# Antibody Fv variants against a DUF721 domain-containing protein

Target, a DUF721 domain-containing protein from the Bacteroidota/Chlorobiota group: MNNNAQSLKQILSQYLKERGLENIVKEVSVPEVWEQMIGDRAAKVTKIIRFDNRQLIVEVSSPVWRTELRLRSEDIRAKINKALEGEVVREIIIR

Starting Fv, numbered sequentially along each chain: VH: QVQLVQSGAEVKKPGSSVKVSCKASGYTFTSFYQNWVRQAPGQGLEWIGQIRPKKDKYNYNAKFQGRVTITVDKSTTTAYMELSSLRSEDTAVYFCAGEDLDPITWDTDYWGQGTTVTVSS VL: DIQMTQSPSSLSASVGDRVTITCKASQDFIFYLAWYQQKPGKAPKFLIYYADKKTWGVPDRFSGSGSGTDFTLTISSLQPEDFATYFCQQSFLYVVTFGQGTKLEIK

Predicted complex (target, then binder):
């Protein structure tokens, strides 16, 4: 079941890599990976404002979540980049 | 697959120190997070502290602050926990736990087999 | 420090029973909540993360829920291999605390 989806993804990924577009695919994945990394409880109080210039800007509506996420921002960045297999995110800004 | 193998059992006198090692083996070890947890006989789990991939970033349970040092040797993928000024209350099984007990998205669990430390006169 | 208080401390149940174990935080906010299973002489086994997400290989009969200060682990139909001690674990500001444990015994 997932093997067919993985094979198509592998073919597409290779095609994009040959055309120098691999980084763009990783960049569009950042918002989804962010939500996986922080869990559902945090996701309800966060909003991704934008990701550009390798800078992920996130607005957090809860002060306690904002403080906690700000404290953890370097670990979150590292885990996102590990999942995307590259230094895709340079900085996370928690507002 | 990551495996964590700990050093053998230790018997120590009060006032001495113990250093438990935890060797990681597996494919990915450069992002190595290490937690230490202990369990006294018949008791629950007690978090001692953790060290992050960057050596100068670590957190200790306040109970152990001043008596515990957690270090990592990246060249051997081995973590160490040293507990000094041992007391009989420090008798426990000491576990290392890899990846992050403190969450950023981990659904895998890497625990060492445990190291029994007995503190007796 | 945040304390996590589990209820009950011990529980006797039969195969097939539904059991619920609760964990209550001593303050209004924790960042992370996990559940672990431990059998005698073994290291803990990671069951649930982020309060309600199952780790790989955890049977469907296990579920986690809760938010704020109150969290639960539910086993919908006990199996013989489920008799163990269960711990909740929280994190806040990178400080980790375990609950005192709930021993689940066969009746």
């Amino acid at each position: 079941m997932n093997n067919n989806a993985q094979s198509l993804k592998q073919i597409l990924s290779q095609y994009l890599k040959e055309r120098g577009l691999e980084n763009i695919v990783k960049e569009v994945s950042v918002p989804e990976v962010w939500e996986q990394m922080i869990g559902d409880r945090a996701a309800k109080v966060t909003k991704i404002i934008r990701f550009d210039n390798r800078q992920l800007i996130v607005e957090v509506s809860s002060p306690v979540w904002r403080t906690e996420l700000r404290l953890r921002s370097e670990d979150i960045r590292a885990k996102i980049n590990k999942a995307l297999e590259g230094e895709v995110v340079r900085e996370i800004i928690i507002r | 697959q990551v495996q964590l193998v700990q050093s053998g059992a230790e018997v120590k006198k009060p006032g001495s120190s113990v250093k438990v090692s935890c060797k990681a083996s597996g494919y990915t070890f450069t992002s190595f997070y290490q937690n230490w947890v202990r369990q006294a006989p018949g008791q629950g789990l007690e978090w001692i502290g953790q060290i992050r991939p960057k050596k100068d970033k670590y957190n200790y349970n306040a109970k152990f602050q001043g008596r515990v040092t957690i270090t990592v040797d990246k060249s051997t993928t081995t973590a160490y926990m040293e507990l000094s000024s041992l007391r009989s209350e420090d008798t426990a099984v000491y576990f290392c736990a890899g990846e992050d007990l403190d969450p950023i998205t981990w659904d895998t669990d890497y625990w060492g087999q445990g190291t029994t430390v007995t503190v007796s006169s | 420090d945040i304390q996590m208080t589990q209820s009950p401390s011990s529980l006797s149940a039969s195969v097939g029973d539904r059991v619920t174990i609760t964990c209550k935080a001593s303050q209004d906010f924790i960042f992370y909540l996990a559940w672990y299973q431990q059998k005698p002489g073994k290291a803990p086994k990671f069951l649930i993360y982020y309060a309600d997400k199952k780790t790989w290989g955890v049977p469907d009969r296990f579920s986690g829920s809760g938010s704020g200060t109150d969290f639960t682990l539910t086993i919908s139909s006990l199996q013989p291999e489920d008799f163990a001690t269960y711990f909740c674990q929280q994190s806040f500001l990178y400080v980790v605390t375990f609950g005192q444990g709930t021993k689940l015994e066969i009746k």

All structures and outcomes here are computed from models of the interface, not measured.

## The VL loops along target V64 to D75

With VL F29->I and VL F31->N, the binder is predicted to bind far less avidly than the starting design, which remains the current lead. VL F29 rests on target V64 and W65, and VL F31 on target W65, E68 and R72. The variant cannot be placed reliably, perhaps because a smaller aliphatic group and a polar amide cover W65 poorly.

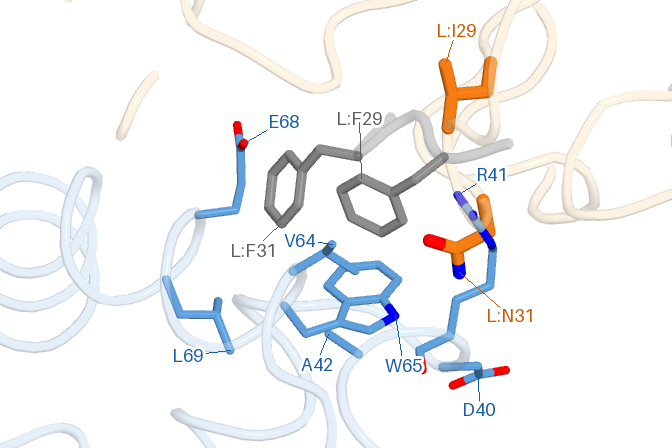
VL F29->I and F31->N overlaid on the earlier pose, with old side chains gray, new ones orange and target residues, including V64, W65 and E68, blue. Dashes in these pictures mark polar contacts in a single prediction; the text goes by what most predictions agree on, which may be fewer bonds.

For the VH Y33->I and VL L93->D variant, we'd expect binding to be much weaker than the current lead's. In the lead, VH Y33 hydrogen-bonds to target D75, and VL L93 lies against target E68 and L71. No dependable pose emerges, but isoleucine lacks the bonding hydroxyl, and aspartate could repel E68.

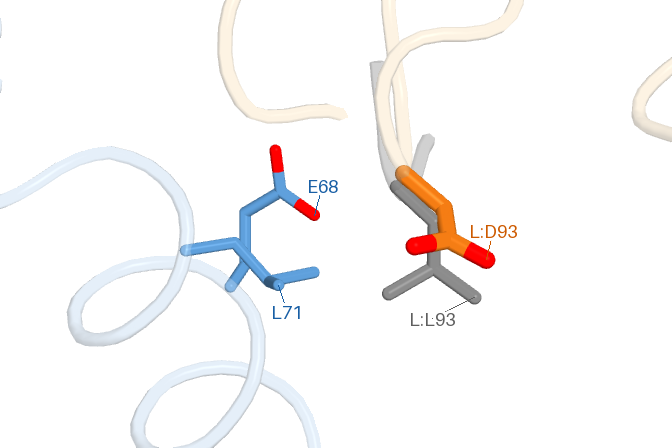
VL L93->D beside target E68 and L71.

The binder with VH D102->E and VL Y32->I should, by prediction, bind far less avidly than the current lead. Neither original residue touches the target consistently, and the variant's placement is uncertain, so contacts do not explain the loss.

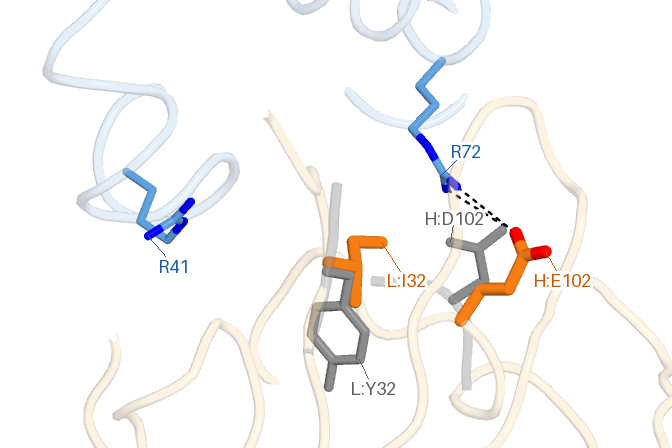
VH D102->E and VL Y32->I with target R41 and R72.

The VL S91->H and VL L93->N variant is modelled as a much worse binder than the current lead. VL S91 hydrogen-bonds to target R72, while VL L93 covers target E68 and L71. Histidine may crowd R72 and asparagine may be too polar for L71, though there is no trustworthy pose to check.

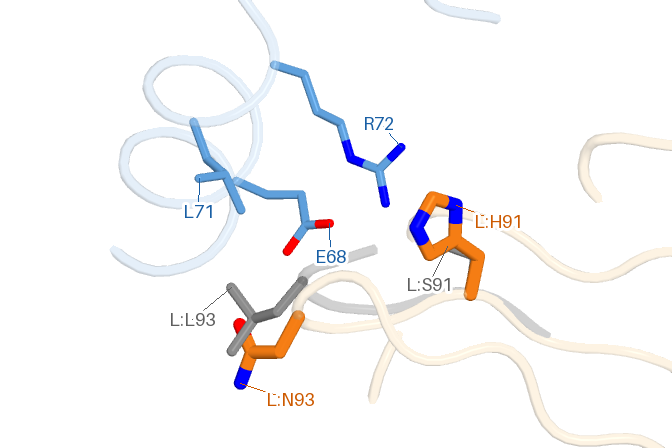
VL S91->H and L93->N overlaid on the earlier pose, with target E68, L71 and R72.

If VH P103->Y and VL F31->M are introduced, predicted binding improves, and this variant becomes the current lead. Where VL F31 meets target W65, E68 and R72, methionine reaches I38, A42, W65 and L69, a nonpolar cluster that plausibly suits a flexible side chain. VH Y103 grazes target K79, whereas proline has no steady contact.

Elsewhere, VL G68 and VL S91 gain backbone hydrogen bonds to target R41 and R72 respectively, and VL L93 extends onto target T67. The contacts shift more around the methionine than the tyrosine, but neither mutation is tested alone.

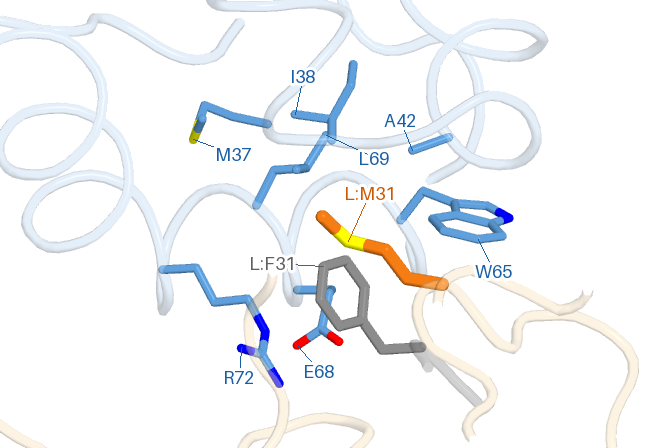
VL F31->M among target I38, A42, W65, E68, L69 and R72.

## The edges at target M37 and K79, and the central helix

With VH I104->P and VL Y50->F, the binder may well bind far less avidly than the current lead, according to the model. VH I104 only brushes target M37, while VL Y50 hydrogen-bonds to the M37 backbone and leans on target I38 and G39. The variant finds no convincing placement. Phenylalanine removes the hydroxyl and proline may distort CDR-H3, but this pair cannot separate those effects.

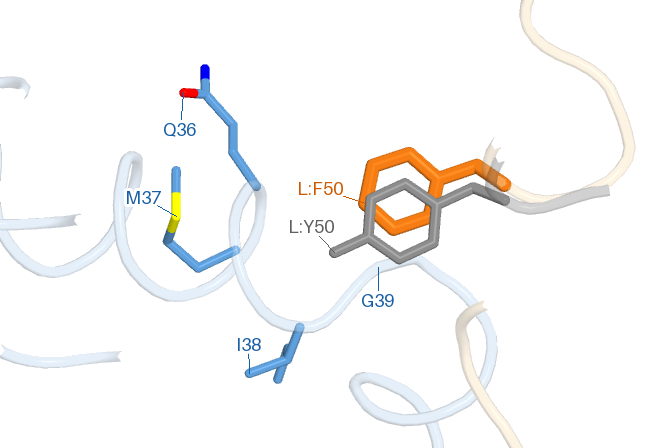
VL Y50->F overlaid on the earlier pose, with target Q36, M37, I38 and G39.

For the VH Y103->G and VL F29->L variant, we'd expect much weaker binding than the current lead's. VH Y103 skims target K79, and VL F29 covers target V64 and W65. The new pose is unresolved: glycine may loosen CDR-H3, and leucine, like isoleucine earlier, may be a poor substitute for the ring.

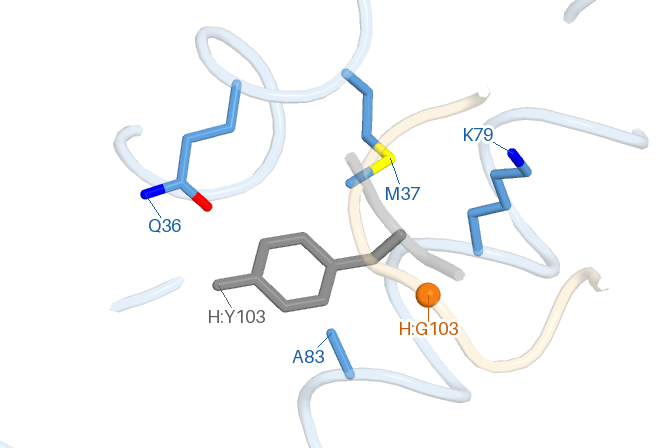
VH Y103->G with target Q36, M37, K79 and A83.

The binder with VL F92->H and VL Y94->D is expected to bind far less avidly than the current lead. VL F92 sits against target V64 and E68, while VL Y94 lies along target L71 and R72 and hydrogen-bonds to D75. No reliable complex is predicted, but both replacements are more polar, and aspartate could face the like charge of D75.

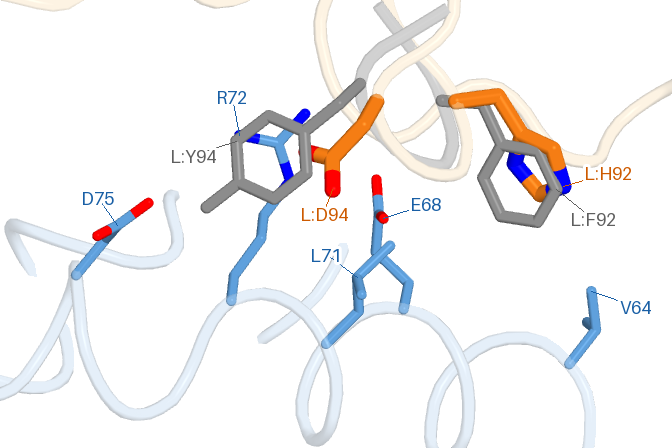
VL F92->H and Y94->D overlaid on the earlier pose, with target V64, E68, L71, R72 and D75.

The VL Y32->R and VL L93->R variant is predicted to be a far worse binder than the current lead. In this lead, VL Y32 touches target R72, and VL L93 rests on target T67 and L71. The variant's position is unclear. Arginine at 32 could repel R72, and at 93 it gives up a compact nonpolar contact.

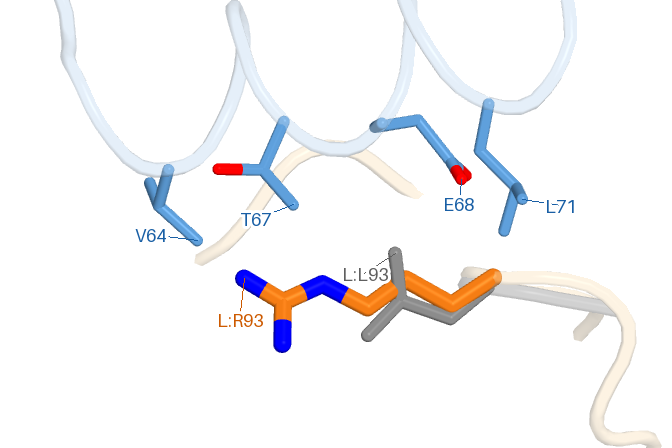
VL L93->R overlaid on the earlier pose, with target V64, T67, E68 and L71.

If VH Y103->M and VL Y50->F are introduced, computed binding improves, and both join VL M31 in the current lead. VH M103 grazes target K79 just as tyrosine does. VL F50 trades the hydrogen bond to target M37 for packing against that residue, keeping I38 and G39. The hydroxyl therefore seems dispensable, which points toward VH I104->P in the earlier loss, although the backgrounds differ.

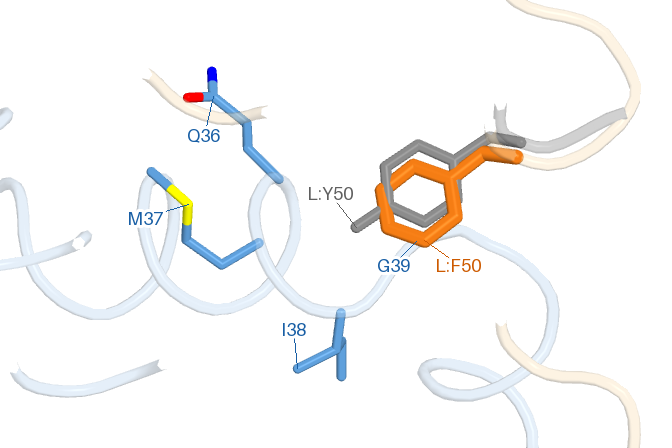
VL Y50->F beside target Q36, M37, I38 and G39.

## CDR-H3 and the VL loops around target R41, R72 and K79

With VH W106->I and VL I30->S, the modelled binder may well bind much less avidly than the current lead. VH W106 spans target R72, D75, I76 and K79 and hydrogen-bonds to the M37 backbone, whereas isoleucine merely brushes K79. VL S30 loses the backbone hydrogen bond to target R41 and only skims R41 and W65. VH T105 also loses its backbone bond to target K79, suggesting that the indole helps seat the loop.

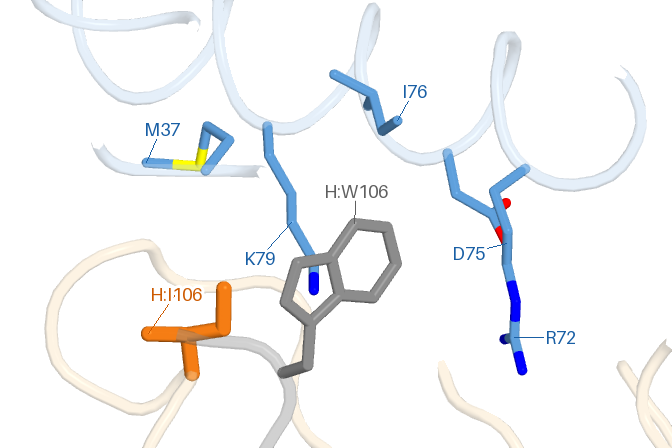
VH W106->I with target M37, R72, D75, I76 and K79.

For the VH D100->S and VL S91->A variant, we'd expect binding far weaker than the current lead's. VH D100 lightly touches target K79, and VL S91 bonds to target R72 through backbone and side chain. Lacking a credible pose, we can only infer that losing the charge near K79, the hydroxyl near R72, or both is costly.

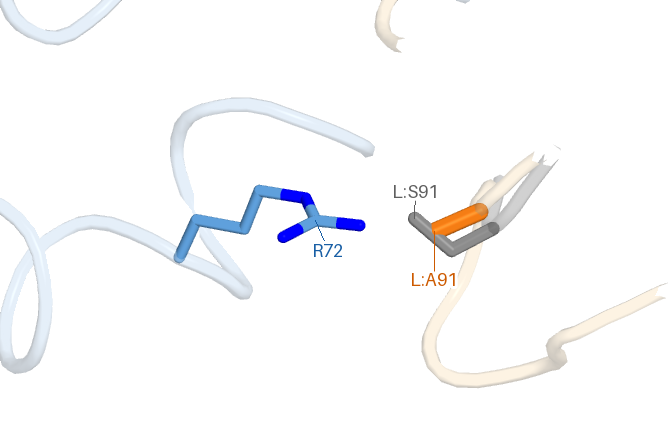
VL S91->A overlaid on the earlier pose, with target R72.

The binder with VH L101->A and VL Y94->G should bind much less avidly than the current lead, the model predicts. VH A101 loses a faint contact with target K79. VL G94 hardly reaches target L71 and gives up the tyrosine's R72 packing and D75 hydrogen bond, probably the larger loss.

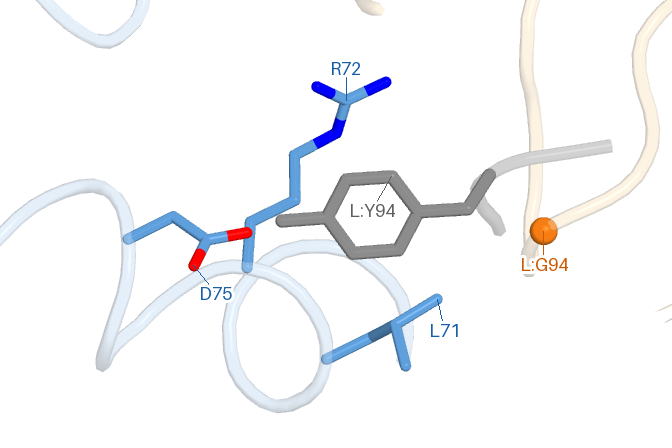
VL Y94->G beside target L71, R72 and D75.

The VL I30->W and VL Y94->W variant is computed to be a much worse binder than the current lead. VL I30 bonds through its backbone to target R41, and VL Y94 fits against target L71, R72 and D75. No settled pose results. The indoles may be too bulky, and tryptophan lacks the hydroxyl that suits D75.

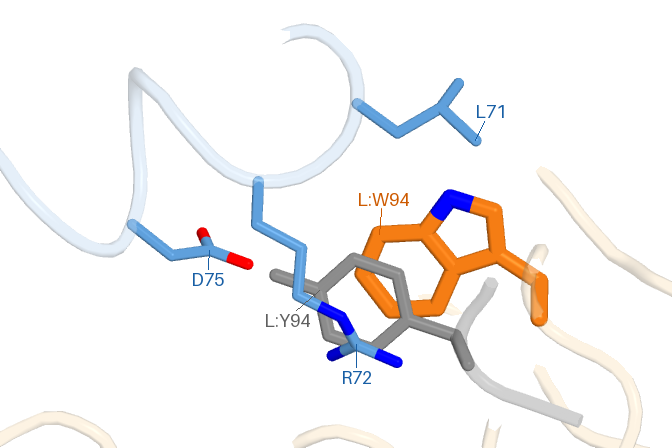
VL Y94->W beside target L71, R72 and D75.

If VH L101->Q and VL F92->Y are introduced, predicted binding falls sharply below the current lead's. VH L101 just reaches target K79, and VL F92 lies on target V64 and E68. Both mutations add polarity, but without a reliable pose the size of the loss is unexplained.

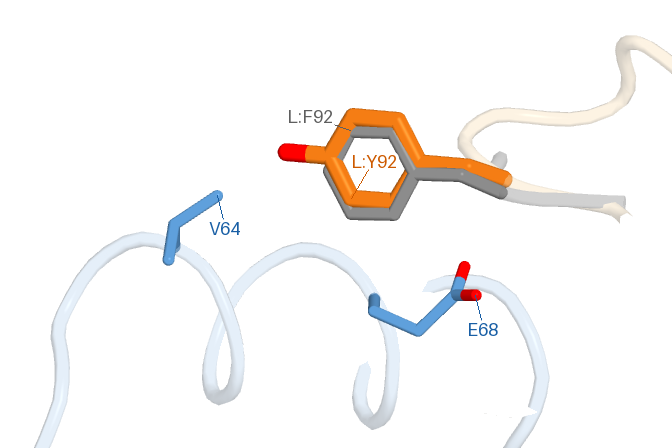
VL F92->Y overlaid on the earlier pose, with target V64 and E68.

## Target M37 to A42 and the neighbouring helix

With VH W106->N and VL D28->H, the binder is expected to bind far less avidly than the current lead. VH W106 bridges target M37 and the R72 to K79 stretch, and VL D28 makes a backbone hydrogen bond to target R41. The new arrangement is uncertain, but asparagine seems too small for that bridge, and histidine removes a negative charge near R41.

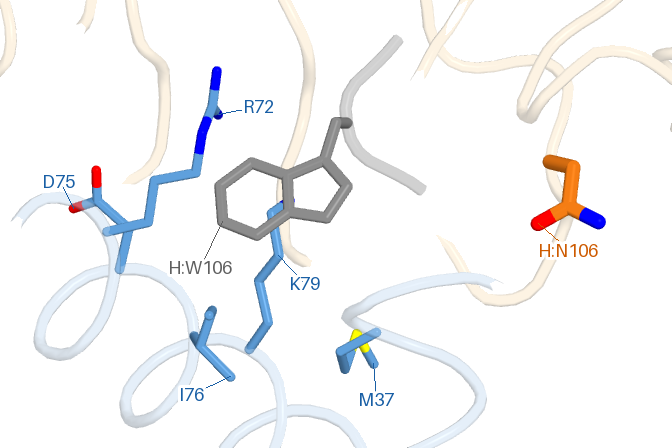
VH W106->N overlaid on the earlier pose, with target M37, R72, D75, I76 and K79.

For the VL I30->W and VL F50->M variant, we'd expect much weaker binding than the current lead's. VL W30 presses against target R41, A42 and W65 but loses the backbone bond to R41. VL M50 keeps only target I38, dropping M37 and G39. VL F29 also slips off target V64 and VL M31 off target L69, so the added bulk may displace CDR-L1.

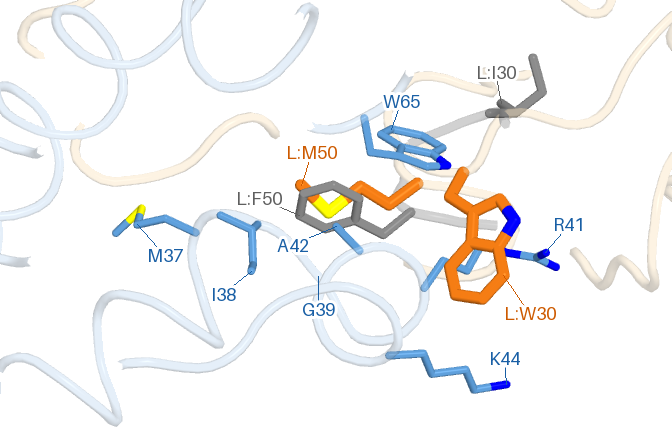
VL I30->W and F50->M with target M37, I38, G39, R41, A42 and W65.

The binder with VL F50->V and VL Y94->E should, as modelled, bind far less avidly than the current lead. Valine appears too short to reach target M37, I38 and G39, and glutamate keeps target L71 but loses R72 and D75. VH Y33 stops packing against target D75, and VH W106 loses its bond to target M37. A new salt bridge from VL D28 to target R41 evidently does not compensate.

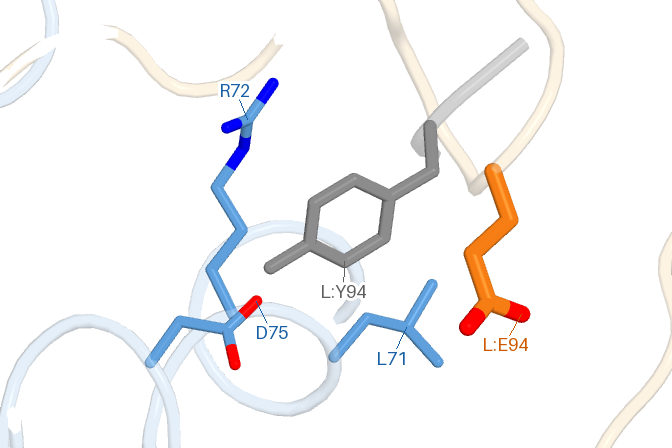
VL Y94->E beside target L71, R72 and D75.

## The whole interface

The best design carries VH P103->M, VL F31->M and VL Y50->F. It is predicted to bind far better than the starting design, with moderate confidence in its interface.

Its sequence: VH: QVQLVQSGAEVKKPGSSVKVSCKASGYTFTSFYQNWVRQAPGQGLEWIGQIRPKKDKYNYNAKFQGRVTITVDKSTTTAYMELSSLRSEDTAVYFCAGEDLDMITWDTDYWGQGTTVTVSS VL: DIQMTQSPSSLSASVGDRVTITCKASQDFIMYLAWYQQKPGKAPKFLIYFADKKTWGVPDRFSGSGSGTDFTLTISSLQPEDFATYFCQQSFLYVVTFGQGTKLEIK

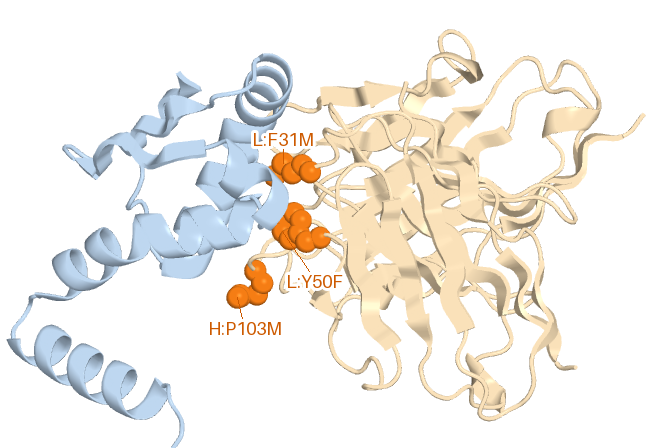
The final complex, with the target pale blue, the binder pale orange and side chains that differ from the start as orange spheres.

The predictions favor a flexible nonpolar side chain at VL 31, among target I38, A42, W65 and L69, and an aromatic ring at VL 50 against target M37 to G39, with no need for a hydroxyl. They also favor keeping nonpolar VL F29, F92 and L93 along target V64 to L71, and the broad indole of VH W106 between target M37 and K79.

Polar contacts surround this packing. The favored design offers hydroxyls from VH Y33 and VL Y94 to target D75 and from VL S91 to target R72, and holds target R41 with VL backbone bonds. VH E99, VH D102 and VL K53 form salt bridges with target K79, K82 and D40 respectively.

Because the mutations come in pairs, each preference is an inference. On that basis, the predictions argue against shrinking VH W106 or VL F29, F50 and Y94, putting charge at VL 93 or 94, adding bulk at VL 30, and placing proline at VH 104.